The target was a DUF2922 domain-containing protein from Secundilactobacillus odoratitofui. Its site was a largely hydrophobic surface formed by a helix, adjacent strands and loops. The binder was a nanobody, numbered here sequentially along its chain. No design was made or assayed, so all structures and binding effects are predictions.

Target sequence: MTMIPIIDSLTATLQLRFKDDEGKLHTFSFPKAAQDLPSDTVGEAMKTIAELNLFTRNGTQLYRKPVSGAYVNIKTNTIYSA

Starting nanobody: QVQLQESGGGLVQAGGSLRLSCAASGNISSIYTIGWYRQAPGKEREFVAGIDSDGPSYADSVKGRFTISRDNAKNTVYLQMNSLKPEDTAVYYCAAFDLRYFRPYWGQGTQVTVSS

Backbone model:
């Protein structure tokens, strides 16, 4: 029986983490973000988002204090199909 | 490669009105929001008004006096400024943010001066 470790897809989603005014952590996902953005680019963008109030919804500022940015990869390995 | 072109600034007496325009061109397919920011001499740049798919948002200091609107056919955002006060005097900047490349684009600014 052939076992084939097939990577059906590899997707990278840019996830940004910010603290709000109460210090609570929020995670935001950007699946359409370009791959391999430099860390400096992401860092400056997060500062801009926080300073310019770009994503204010419902009167709540969730993007107050930048914490981290990361690419999250999801690998799918189909190990059986009929 | 987004270009923003501001227009409509000038000198106006207190209580008067101005309409600012921000025309966006270039590769705008991933632009999330277009908004207005202002900076008075010696002060930090502050948010004035923005518009996205959920509608407009305003800073408290301009609510009821300023109205932001969008003409999607012209890729242009307008800021109607009524009941202007001397404290509205600033350089007004149009800004857009690209969610693909995570970078802001800024116009060059237009001066608004409100005399008493």
């Amino acid at each position: 029986m052939t076992m084939i470790p097939i990577i059906d897809s590899l997707t990278a989603t840019l996830q940004l983490r910010f603290k709000d005014d109460e210090g609570k952590l929020h995670t935001f996902s950007f699946p359409k973000a370009a791959q391999d953005l430099p860390s400096d680019t992401v860092g400056e963008a997060m500062k801009t988002i926080a300073e310019l109030n770009l994503f204010t919804r419902n009167g709540t500022q969730l993007y107050r204090k930048p914490v981290s940015g990361a690419y999250v990869n999801i690998k799918t390995n189909t190990i059986y199909s009929a | 490669q987004v270009q923003l072109q501001e227009s409509g600034g000038g000198l106006v007496q207190a209580g008067g009105s101005l309409r600012l325009s921000c025309a966006a061109s270039g590769n705008i397919s991933s632009i999330y929001t277009i908004g207005w920011y202002r900076q008075a001499p010696g002060k930090e740049r502050e948010f004035v008004a923005g518009i996205d798919s959920d509608g407009p948002s305003y800073a408290d200091s301009v609510k009821g006096r300023f109205t932001i609107s969008r003409d999607n056919a012209k890729n242009t955002v307008y800021l109607q400024m009524n009941s202007l006060k001397p404290e509205d005097t600033a350089v007004y900047y149009c800004a857009a943010f690209d969610l693909r490349y995570f970078r802001p684009y800024w116009g060059q600014g237009t001066q608004v001066t409100v005399s008493s």

Initially, CDR3 supplied most of the contacts, while framework residues Y37 and W106 lay against target L52. Each step applied substitutions to the best nanobody so far, the incumbent.

The first step was Y32F/F97A. Binder Y32 had touched target F55, and F97 had packed against target A45, I49, L54 and F55. In silico, affinity declined sharply, and no reliable pose emerged. Losing the large ring at 97 seemed more disruptive than losing a hydroxyl at 32, although the two were not separated.

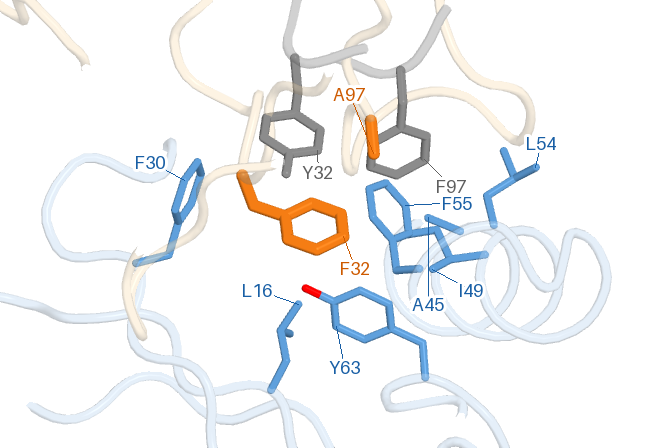
F97A/Y32F near target I49, L54 and F55, with old side chains gray, new ones orange and target residues blue. Here and below, any dashes link polar atoms that lie close in one sampled model; only those that persist from model to model count as bonds in the text.

D54F replaced a CDR2 aspartate that formed a salt bridge with target R57. The variant was predicted to bind about as tightly as the incumbent, which stayed. The phenylalanine packed against that same arginine, perhaps compensating for the lost charge pair.

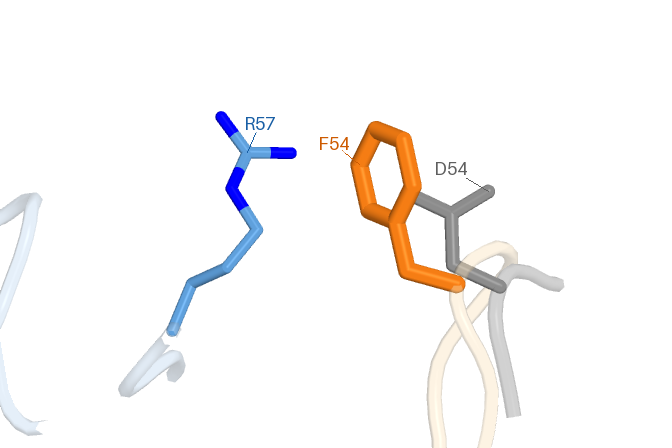
D54F beside target R57, with the old binder overlaid on the new pose.

F102Y added a hydroxyl to a CDR3 ring enclosed by target L14, L16, F30, A33, L37 and A45. It rendered the modelled binder far less potent, with no dependable pose. This nonpolar pocket probably offered the hydroxyl neither room nor a hydrogen-bond partner.

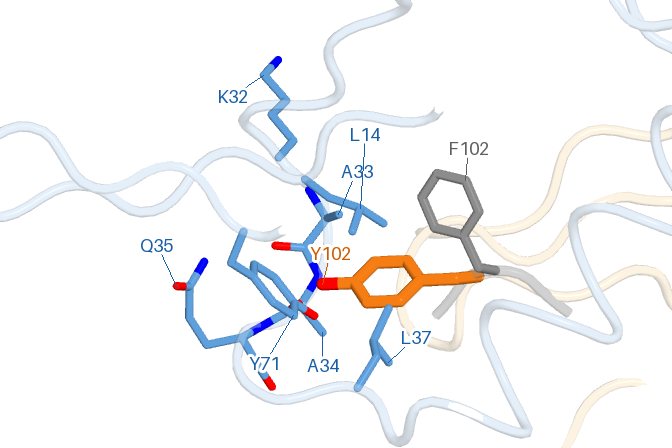
F102Y overlaid on the earlier pose, near target L14, A33 and L37.

F97D put a carboxylate in place of the ring contacting target A45, I49, L54 and F55. The variant was dropped, as its predicted binding was far worse. It could not be placed with confidence, plausibly because burying a charge among hydrophobic residues is costly.

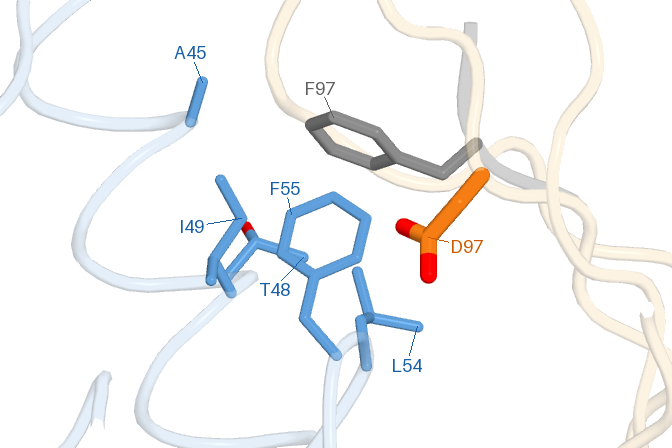
F97D overlaid on the earlier pose, near target I49, L54 and F55.

I34F/S57E/R100K/F102I spanned all three CDRs. Binder I34 had made no stable contact, S57 had grazed target T56, R100 had formed a backbone hydrogen bond with target A34, and F102 had filled the pocket. Versus the incumbent, the variant was predicted to bind better, and all four substitutions were carried forward.

Binder E57 packed against target R57 and hydrogen-bonded to the backbone of target N58, while F34 brushed target L54. K100 kept the backbone bond and added packing on target A34, and I102 retained only target L14, F30 and A45. Elsewhere, binder F47 gained target L54, Y32 lost target F55, and F97 lost target A45 and L54. The new hydrogen bond may have helped, but no substitution could be credited individually.

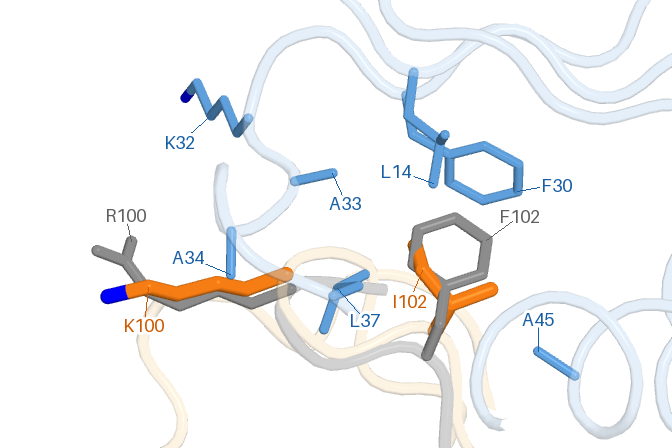
F102I/R100K near target L14, F30, A34 and A45.

G35A/F97Y enlarged a CDR1 glycine that skimmed target L54 and the ring now resting on target I49, L52 and F55. Computed affinity fell steeply, and the pose became uncertain. Either the added methyl or the hydroxyl could have crowded this hydrophobic contact.

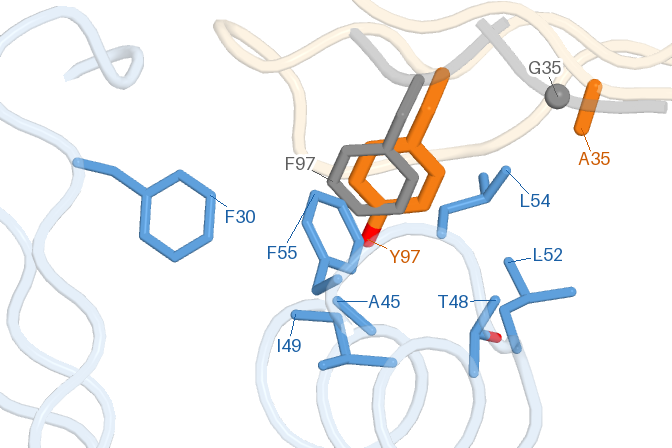
F97Y/G35A near target I49, L52, L54 and F55.

T33Q/I102F altered a CDR1 threonine lying on target L54 and F55, and the isoleucine in the pocket. This variant was expected to bind much more loosely. F102 recovered its six original partners, while Q33 packed on target L54 and hydrogen-bonded to its backbone but lost target F55. Binder Y37 and F97 gained target L54, F47 lost it, and F97 left target L52. These rearrangements did not clearly explain so large a decline.

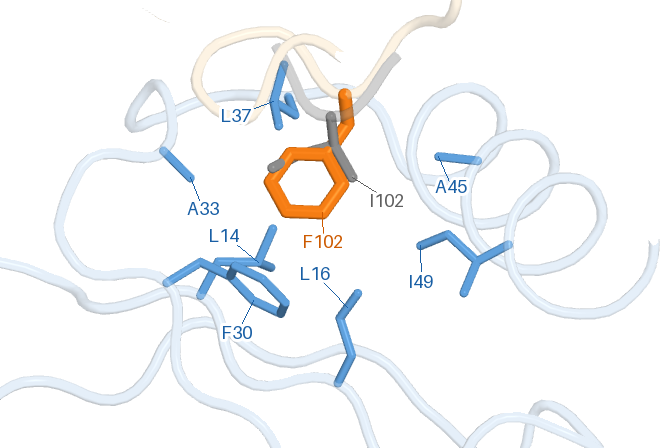
I102F among target L14, L16, F30, A33, L37 and A45.

G50P/Y101F changed a CDR2 glycine at the edge of target L54 and a CDR3 tyrosine on target A34. The pair made the binder less potent in the model and was discarded. Both new residues kept those contacts, and I102 gained target A33. However, target L54 exchanged binder T33 and F47 for Y37 and F97, and F97 lost target L52. The rigid proline may have shifted this packing.

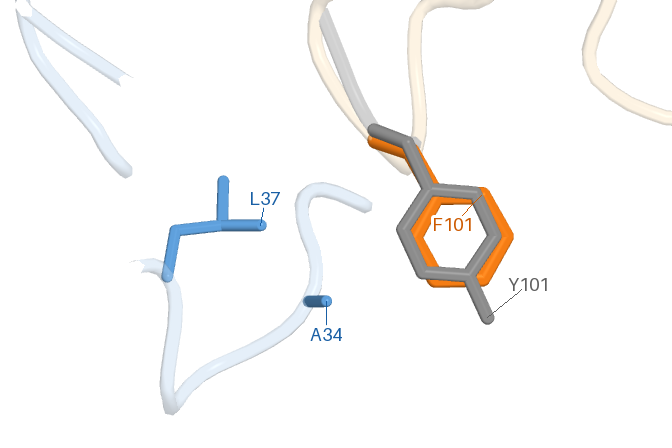
Y101F beside target A34 and L37.

T33R/E57S/F97D/I102F replaced both binder residues packing on target F55, the glutamate bonded to target N58, and the pocket isoleucine. Predicted binding was far worse, with no credible pose, and the variant was dropped. F97D had been damaging on its own earlier and may have sufficed here.

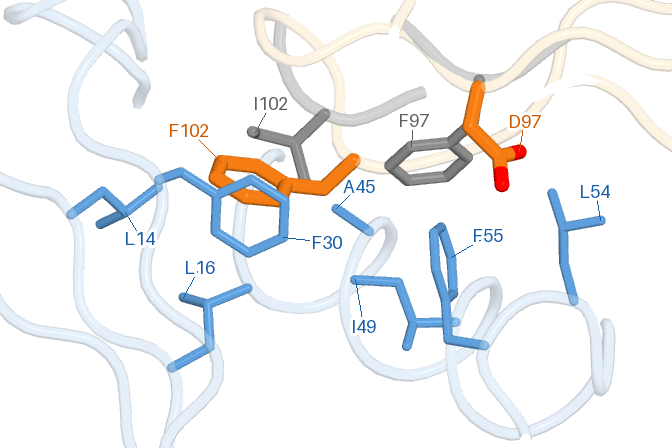
I102F/F97D overlaid on the earlier pose, near target F30, I49 and F55.

F97M exchanged the ring on target I49, L52 and F55 for a flexible, nonpolar chain. Versus the incumbent, it was computed to bind far worse, and its placement was unreliable. Hydrophobicity alone was apparently insufficient, suggesting that the flat, rigid shape of phenylalanine mattered.

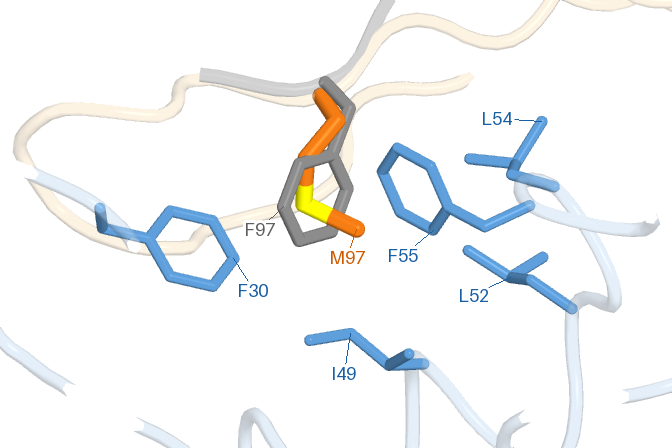
F97M near target I49, L52, L54 and F55.

L99T/I102F changed two CDR3 residues that shared target F30, with I102 also touching target L14 and A45. Affinity declined greatly in silico, and no convincing pose was found. Since F102 had been accommodated in other designs, the smaller, more polar threonine was the likelier cause.

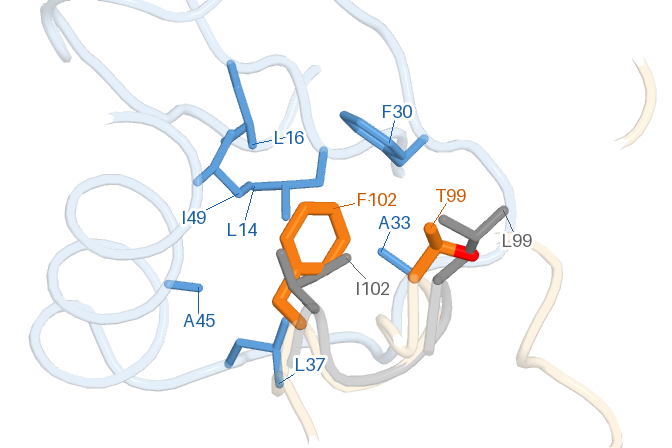
I102F/L99T near target L14, L16 and F30.

Y32T/K100R replaced a tyrosine that only grazed target K32 and a lysine that packed on target A34 and shared a backbone bond with it. The variant was predicted to bind more tightly and became the incumbent. T32 made no persistent contact and R100 reproduced those of lysine, so the contacts left the gain unexplained.

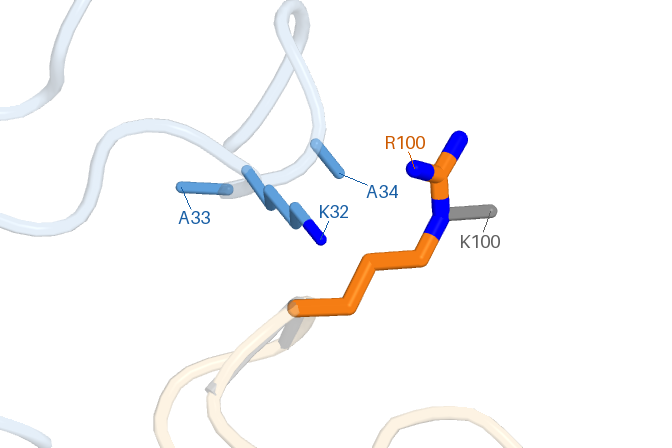
K100R beside target K32, A33 and A34.

Y101R/I102V altered the tyrosine on target A34 and the isoleucine touching target L14, F30 and A45. It left the binder far less potent by prediction. R101 lost target A34 and only brushed target L37 and T41, while V102 traded target L14 for L37. Lost aromatic packing and a less completely filled pocket may both have contributed.

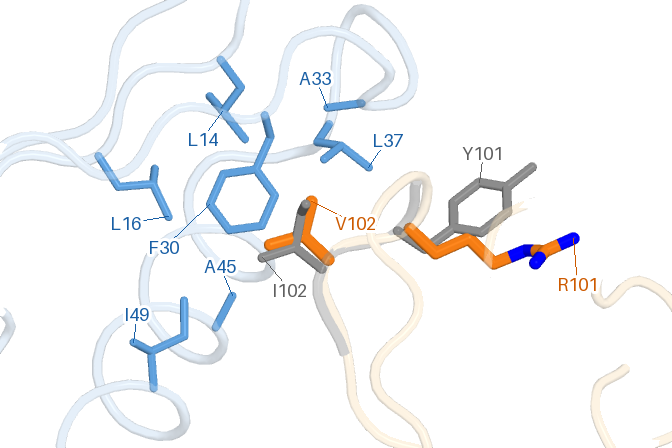
I102V/Y101R near target L14, F30, L37 and A45.

D52E/D54N/F97L/R100G came next. Binder D52 had no lasting contact, D54 grazed target R57, F97 now touched target I49, L52, L54 and F55, and R100 held target A34. The variant was rejected, with far weaker modelled binding and no trustworthy pose. Leucine may have covered the patch poorly, and glycine may have loosened CDR3.

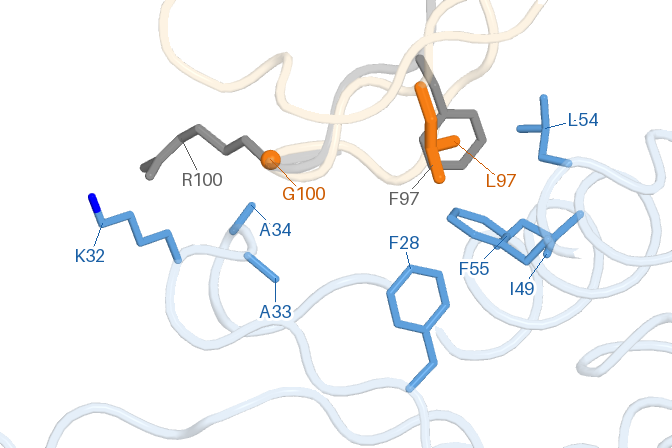
F97L/R100G near target A34, I49, L54 and F55.

L99F enlarged a CDR3 leucine that touched only target F30. It was predicted to bind better than the incumbent and was retained. The new ring packed against target F28, F30 and F55, and joining this aromatic cluster probably buried more nonpolar surface. As a lone substitution, it could be credited with the gain.

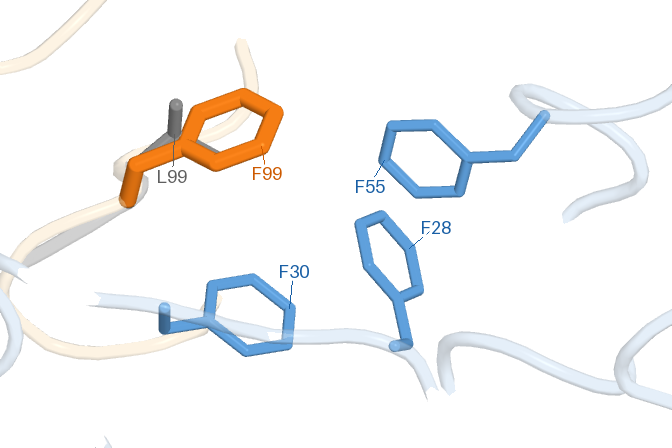
L99F among target F28, F30 and F55.

F34A/G50H/F97R/F99Y changed two residues bordering target L54 and both rings packed against target F55. Calculated affinity dropped markedly, and the pose was unresolved. An arginine in the hydrophobic patch was a plausible cause, though the other substitutions could also have contributed.

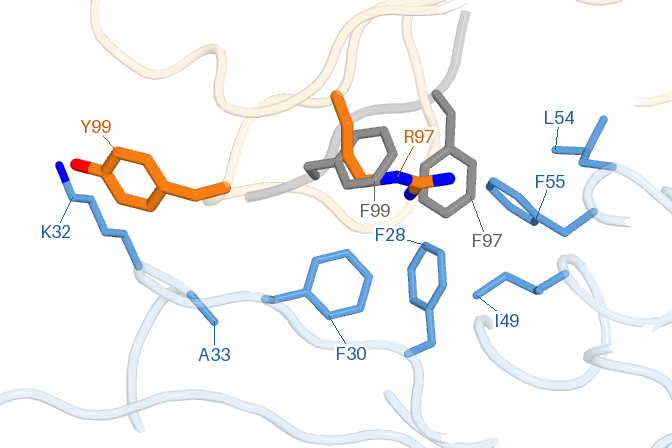
F99Y/F97R near target F28, F30, I49 and F55.

T33G/F97L/F99W/R100T replaced the three binder residues on target F55 and the arginine on target A34. The variant was expected to bind far more loosely, and it yielded no well-defined complex. Packing around target F55 was probably disrupted, but the effect of tryptophan itself could not be judged.

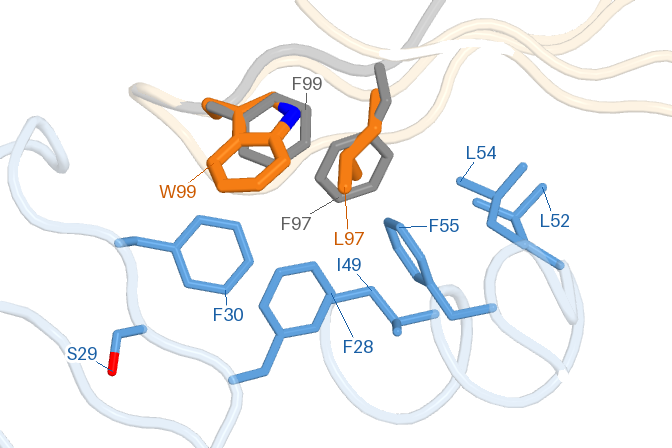
F97L/F99W near target F28, F30, L54 and F55.

The best design overall carried Y32T/I34F/S57E/L99F/F102I, with position 100 back at arginine. It had a confidently modelled interface and was predicted to bind far better than the starting nanobody.

Final nanobody: QVQLQESGGGLVQAGGSLRLSCAASGNISSITTFGWYRQAPGKEREFVAGIDSDGPEYADSVKGRFTISRDNAKNTVYLQMNSLKPEDTAVYYCAAFDFRYIRPYWGQGTQVTVSS

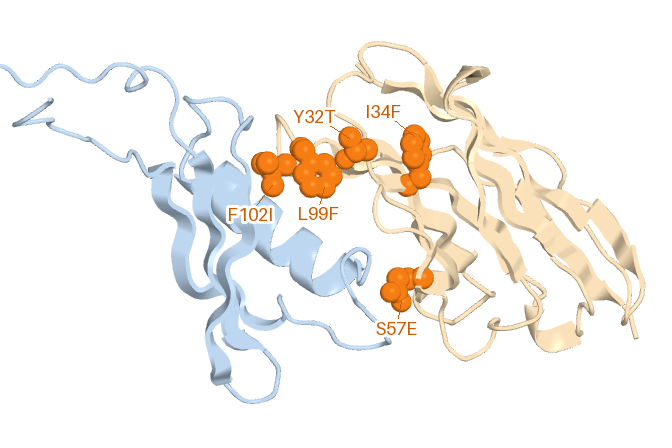
The final complex, with the target pale blue, the binder pale orange and side chains differing from the start as orange spheres.

The predictions favored a hydrophobic CDR3 with closely matched shapes. Binder position 97 called for phenylalanine against target I49, L52, L54 and F55, as every variant replacing it lost a reliable pose. Position 99 favored phenylalanine over leucine among target F28, F30 and F55. At 102, the best design placed isoleucine against target L14, F30 and A45; phenylalanine also fitted, whereas tyrosine was strongly disfavored.

Around this core, the favored design kept binder T33 on target L54 and F55, and R100 and Y101 on target A34. Framework Y37 and W106, with CDR3 P104, covered target L52, and binder F47 met target N53 and L54. Backbone atoms of target A34, L52 and N58 provided hydrogen bonds for binder R100, Y37 and E57, respectively, whereas the salt bridge from binder D54 appeared replaceable. The predictions argued against burying charges or hydroxyls in the core, against shrinking positions 97 and 99, and against assuming that more contacts meant tighter binding.